User: The target is the phosphocarrier protein HPr from Planctomycetota: MPQEEQPVATRRVVVREPNGLHMRPAETVARTAMRFDATITLMQGDHRVDAKSIFDLITLAAEEGSELDLRAEGPDAEAAAETLATLFKNKFETPPSPGGEPPAK

The starting binder is a nanobody, numbered sequentially along its chain: EVQLVESGGGVVQPGGSLRLSCAASGFTFSSYNMYWYRQAAGIERELIAAISTSGSAYYVDSVKGRFTISRDNSENTMYLQMNSLRAEDTGLYYCATELQIGPGYSERYWGQGTLVTVSS

In silico complex, binder last:
Amino acid sequence: MPQEEQPVATRRVVVREPNGLHMRPAETVARTAMRFDATITLMQGDHRVDAKSIFDLITLAAEEGSELDLRAEGPDAEAAAETLATLFKNKFETPPSPGGEPPAK
Amino acid sequence: EVQLVESGGGVVQPGGSLRLSCAASGFTFSSYNMYWYRQAAGIERELIAAISTSGSAYYVDSVKGRFTISRDNSENTMYLQMNSLRAEDTGLYYCATELQIGPGYSERYWGQGTLVTVSS
């Protein structure tokens, strides 16, 4: 049985990038998700993708303004869900680009 | 053991071309997506191109139309053809993959990087 008393956390997130969940935001989501042991799924309607897979995220083709359901299941599910929800809220803040300063929170 | 070894970096003038290779061993190459990242001085390592197990390719805007990612599963090798090189393409280029190392667990593996310098 896949559900053997593992914690589950869910969040509703919004894609805030003007060009949607394209390659750079998808990489940021996947890299962040891979920090956690939990299984992490993003869902748009009936489309489910593994948040740890850059290619799965790209195939979701979520546009700016899309609302996605994030579901984390595993020993660190709450931390994973909160961290990823914060990432979406902060417009996928990335390491310093040319110019050297991170975006405002 | 998983190994990724990049090669093909060098010094080239703006407008020139280079072809990078990533030789893979220690895993079933054809079963995994592959990635190229680059790291310029003072900047975090950033994804620039990706290729799926089926050969579908994706690029960031700054390299789209100039770079081509490809794979040869019979030789366990991924390539990056870089054309119309610019000074801002200077950096250390890494190949990477994501391996499933257990039920529900994936781990990212990196090569050592190969240096590309674009200068007049």

Model: All structures and outcomes here are computed predictions rather than measurements.

User: What does mutating the binder's Ser52 to Tyr and Tyr58 to Asp do to binding?

Model: It greatly weakens predicted binding. In the starting design, both CDR2 residues rest against the target's Phe55, and Tyr58 also meets its Met23 and Ile58. The mutant has no reliable pose, and this pair alone cannot separate the two effects.

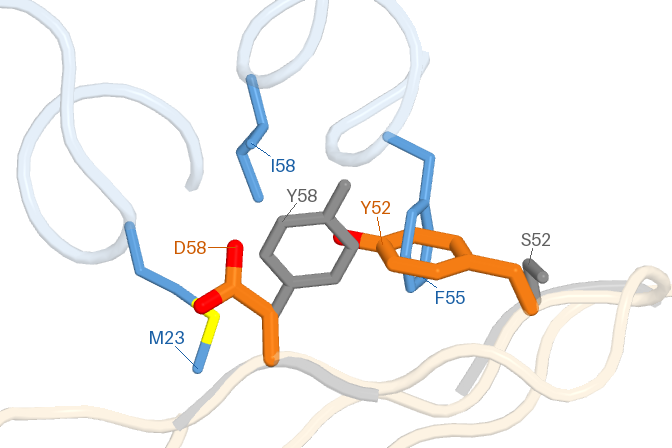
Ser52 to Tyr and Tyr58 to Asp are overlaid on the earlier pose, with old side chains gray, new ones orange, and target Met23, Phe55 and Ile58 blue. The close-ups each come from a single predicted structure, whose polar contacts are dashed; the text follows the consensus of the predictions, so the two can differ.

User: Is Ile51 to Val with Ser52 to Thr likely to harm binding?

Model: Yes, it is predicted to be very harmful. Ile51 only grazes target Phe55, while Ser52 sits against it. Both mutations are conservative, yet no dependable complex emerges. Threonine's extra methyl may crowd the ring, though valine could also contribute.

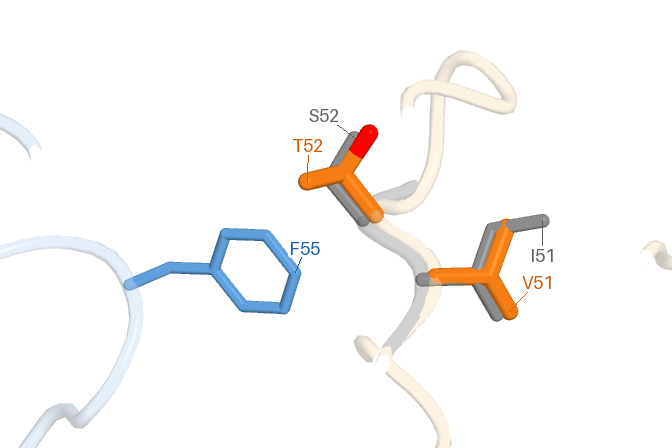
Ile51 to Val and Ser52 to Thr are overlaid beside target Phe55.

User: Could Ser52 to Met alone give a tighter hold?

Model: No, the modelled hold is far looser, with no convincing placement. This suggests that the space beside target Phe55 suits a small side chain.

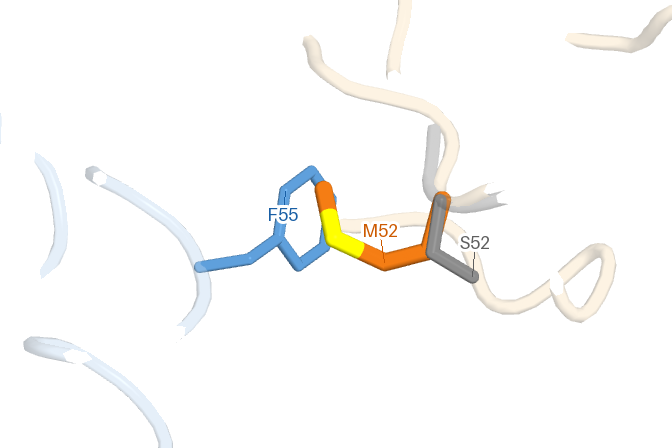
Ser52 to Met is superimposed near target Phe55.

User: What do Ala50 to Trp and Ile51 to Glu do?

Model: They sharply weaken predicted binding. Ala50 in CDR2 lies against target Phe55, which Ile51 just brushes. The mutant's pose is uncertain, and either tryptophan's bulk or glutamate's charge could be responsible.

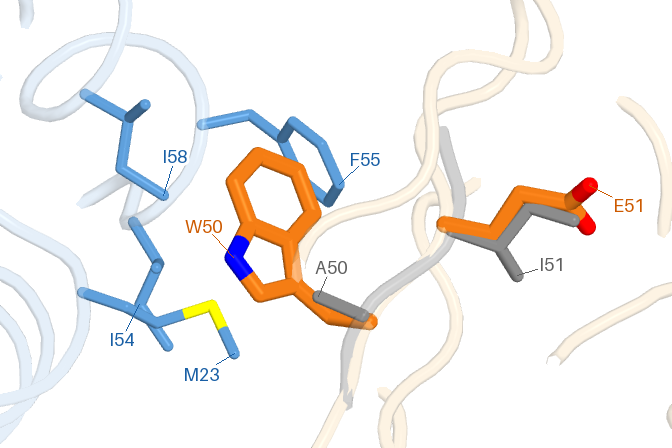
Ala50 to Trp and Ile51 to Glu are overlaid near target Met23, Ile54, Phe55 and Ile58.

User: Is Tyr35 to Asp with Gly104 to His likely to be harmful?

Model: Yes, severe harm is expected, and no trustworthy pose remains. Tyr35 in CDR1 covers target Ile54 and Phe55, whereas Gly104 in CDR3 has no consistent partner. Aspartate probably suits that hydrophobic patch poorly, but its effect is not isolated.

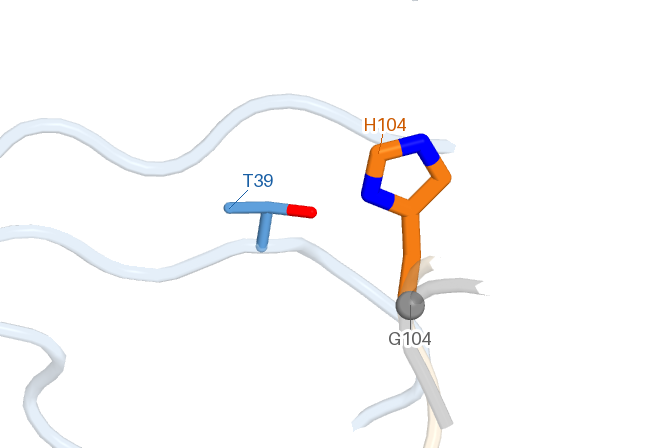
Gly104 to His is overlaid near target Thr39.

User: Could Tyr59 to Leu tighten the hold?

Model: No, the predicted hold stays similar. Either side chain at this CDR2 position only skims target Met23, so little seems at stake. The starting design remains the current lead.

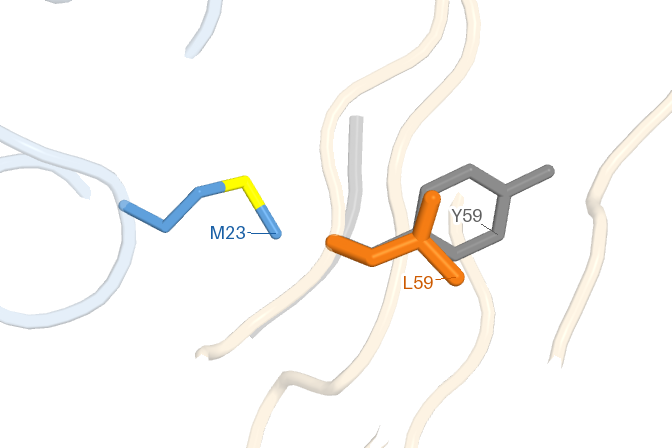
Tyr59 to Leu is shown with target Met23.

User: What does Tyr58 to Asp do by itself?

Model: It strengthens predicted binding, and this mutant becomes the current lead. Aspartate keeps the contact with target Met23 but gives up Phe55 and Ile58, so the contacts do not explain the gain. The result points to Tyr52 as the first mutant's likely problem.

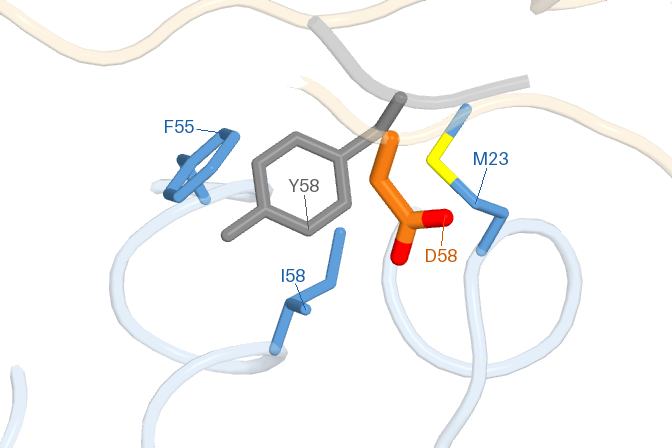
Tyr58 to Asp is shown with target Met23, Phe55 and Ile58.

User: Is adding Ala50 to Met and Glu98 to Tyr likely to hurt?

Model: Yes, the predicted loss is large. In the current lead, Ala50 touches target Met23 and Phe55. Glu98 in CDR3 lies against target Met34 and Ser53, hydrogen bonding to Ser53 and the Ile54 backbone. The mutant cannot be placed reliably, perhaps through crowding, lost bonds or both.

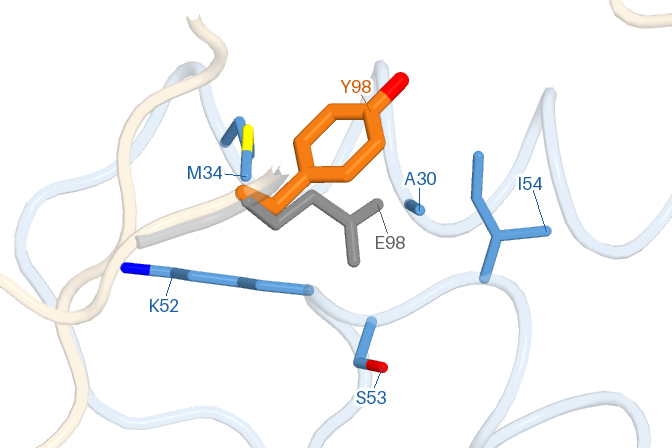
Glu98 to Tyr is overlaid near target Met34, Ser53 and Ile54.

User: Could Tyr35 to Arg with Glu98 to Arg give a tighter hold?

Model: No, the computed hold is much looser, with no settled pose. The original residues hydrogen bond to the target's backbone, Tyr35 at Phe55 and Glu98 at Ile54. Two long, positive side chains probably cannot reproduce that arrangement.

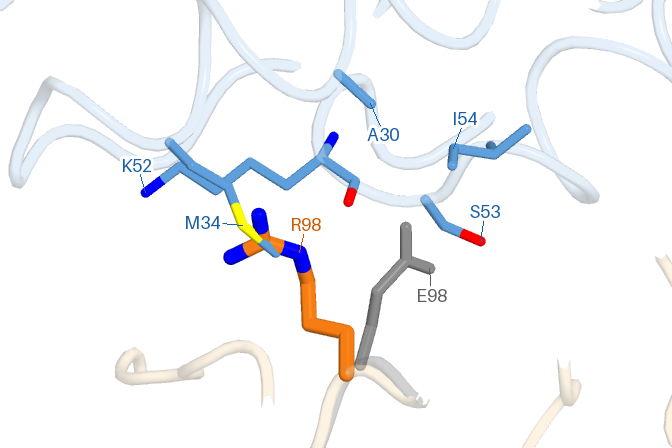
Glu98 to Arg is superimposed near target Met34, Ser53 and Ile54.

User: What does Tyr105 to Lys do to binding?

Model: It greatly strengthens predicted binding and joins Asp58 in the current lead. Both versions of this CDR3 residue touch target Asp37. Lysine plausibly complements that negative charge, although no salt bridge appears. Meanwhile, target Ser53 trades its hydrogen bond with binder Glu98 for one with Asn33.

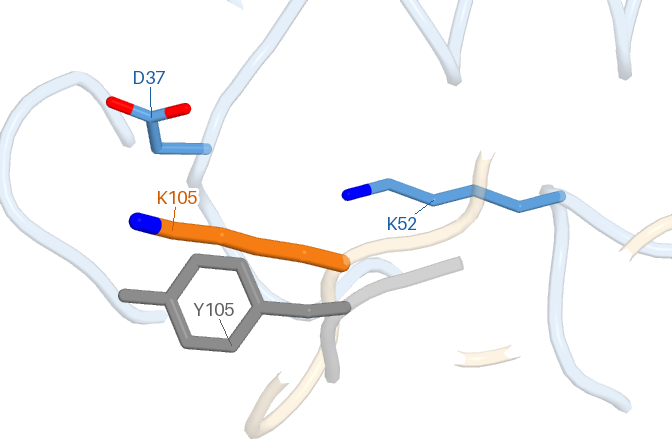
Tyr105 to Lys is shown with target Asp37 and Lys52.

User: Is Ser56 to His likely to be harmful?

Model: Yes, it is predicted to weaken binding. This CDR2 position still touches target Phe55, but binder Asn33 loses its bond to target Ser53. The larger side chain may nudge the interface out of alignment.

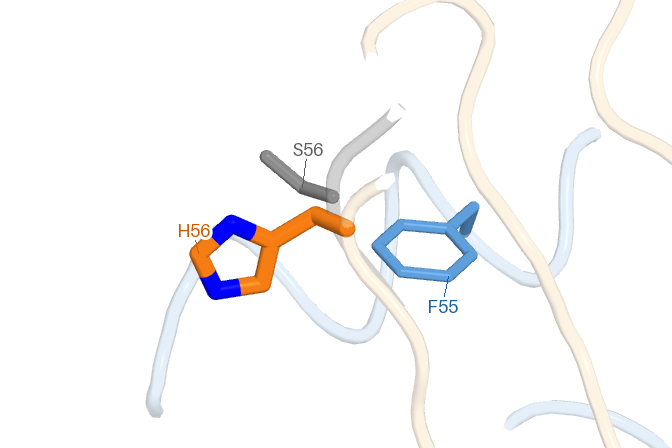
Ser56 to His is shown beside target Phe55.

User: Could Asp58 to Phe tighten the hold?

Model: No, the modelled hold is far looser. Phenylalanine reaches target Met23, Phe55 and Ile58, as tyrosine does. However, binder Asn33 and Tyr35 lose their hydrogen bonds to the target, and Ser56 leaves Phe55. Both aromatics fare worse than aspartate, suggesting that a ring here disturbs more valuable contacts.

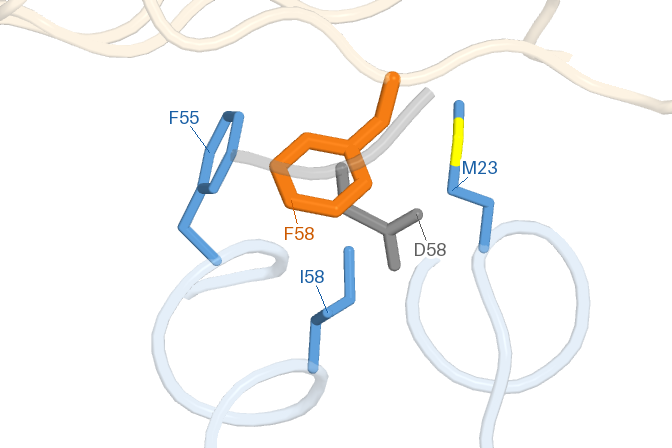
Asp58 to Phe is shown with target Met23, Phe55 and Ile58.

User: What do Ser52 to Tyr and Ser56 to Gly do?

Model: They greatly weaken predicted binding. Both serines contact target Phe55, and the mutant lacks a credible pose. Crowding at position 52 would fit its other substitutions, though glycine's share is unknown.

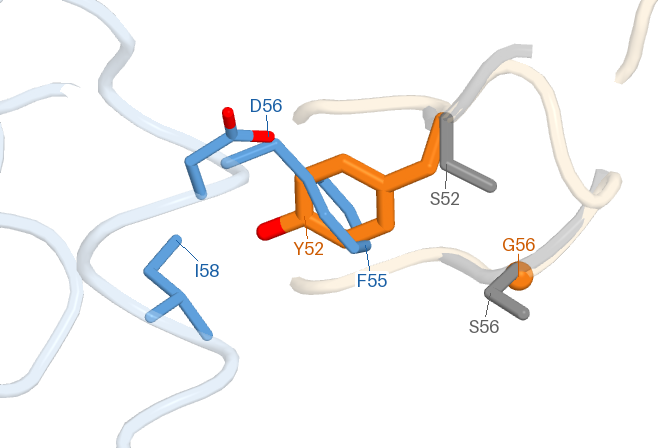
Ser52 to Tyr and Ser56 to Gly are overlaid near target Phe55, Asp56 and Ile58.

User: Is Gln100 to Arg with Ser106 to Arg likely to harm binding?

Model: No, this CDR3 pair is predicted to help, and both enter the current lead. Arg106 keeps serine's contact with target Lys52 and adds a salt bridge to target Asp50, while binder Glu98 regains its bond to Ser53. Position 100 has no stable contact either way. The bridge is a plausible cause, but neither mutation is tested alone.

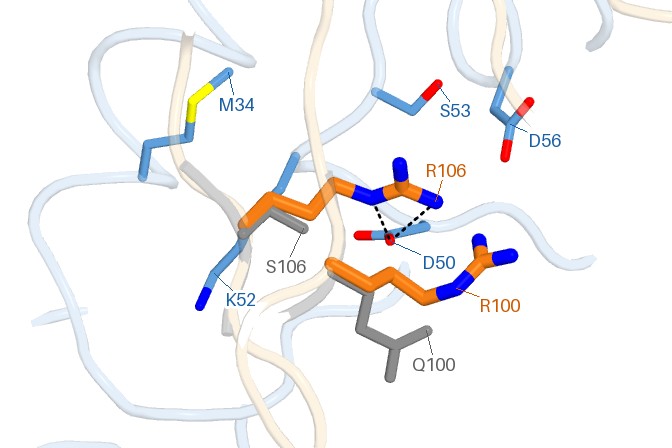
Gln100 to Arg and Ser106 to Arg are shown with target Asp50, Lys52 and Ser53.

User: Could Asn33 to Phe give a tighter hold?

Model: No, the predicted hold is looser. The new CDR1 ring touches target Phe55 and Asp56 but cannot make asparagine's hydrogen bond to Ser53. Binder Ser56 also loses contact with Phe55. The added packing apparently fails to compensate.

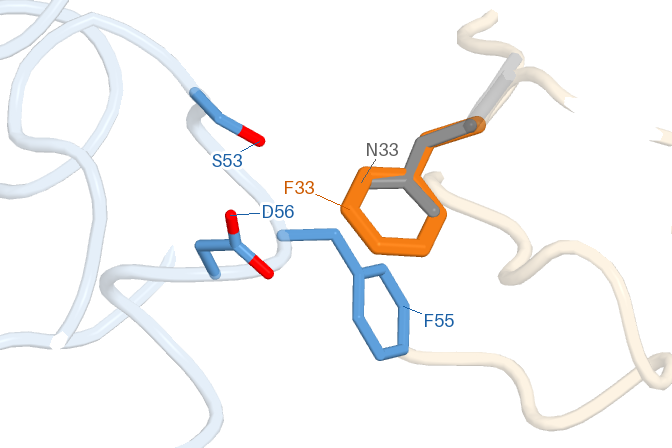
Asn33 to Phe is shown with target Ser53, Phe55 and Asp56.

User: What does Glu98 to Tyr do on its own?

Model: It sharply weakens predicted binding. Tyrosine rests against target Met34 and Ile54 but loses glutamate's bonds to Ser53 and the Ile54 backbone. Binder Asn33 also loses its Ser53 bond, and Arg108 its Met34 contact. The carboxylate seems to anchor a polar network.

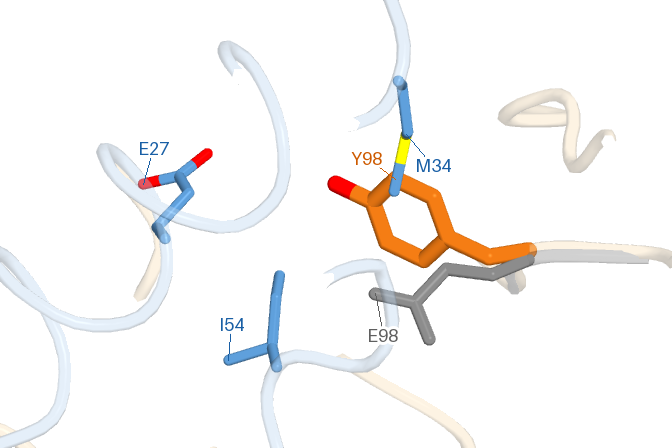
Glu98 to Tyr is shown with target Glu27, Met34 and Ile54, the old binder overlaid on the new pose.

User: Which design ranks best overall?

Model: The one carrying Tyr58 to Asp, Gln100 to Arg, Tyr105 to Lys and Ser106 to Arg, predicted to bind far better than the start: EVQLVESGGGVVQPGGSLRLSCAASGFTFSSYNMYWYRQAAGIERELIAAISTSGSADYVDSVKGRFTISRDNSENTMYLQMNSLRAEDTGLYYCATELRIGPGKRERYWGQGTLVTVSS

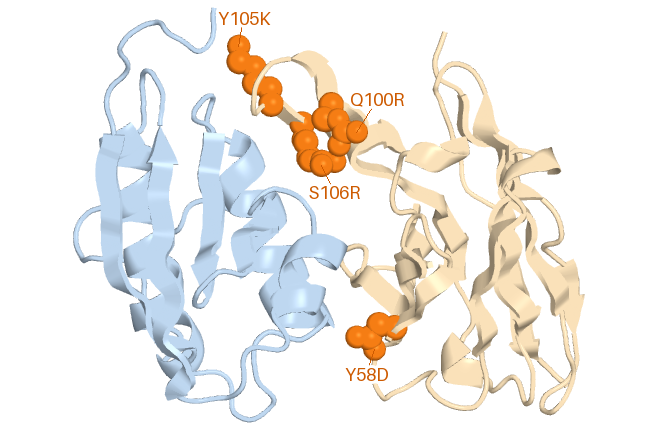
The whole complex shows the target in pale blue and the binder in pale orange, with mutated side chains as orange spheres.

User: What does this target want from a binder?

Model: The predictions favor small binder residues, Ala50, Ser52 and Ser56, around target Phe55, and aspartate over an aromatic at position 58. They favor hydrogen bonding from binder Asn33, Tyr35 and Glu98 to the target's Ser53 to Phe55 stretch, and positive side chains at 105 and 106 facing target Asp37 and Asp50.

The framework adds modelled contacts untested by mutation: hydrophobic Leu47 and Val60 meet target Met23, Glu46 pairs with target Arg24, and Tyr37 joins CDR3's Arg108 at target Glu27.

The predictions argue against adding bulk around target Phe55 or trading the hydrogen bonds at binder positions 33 and 98 for aromatic packing.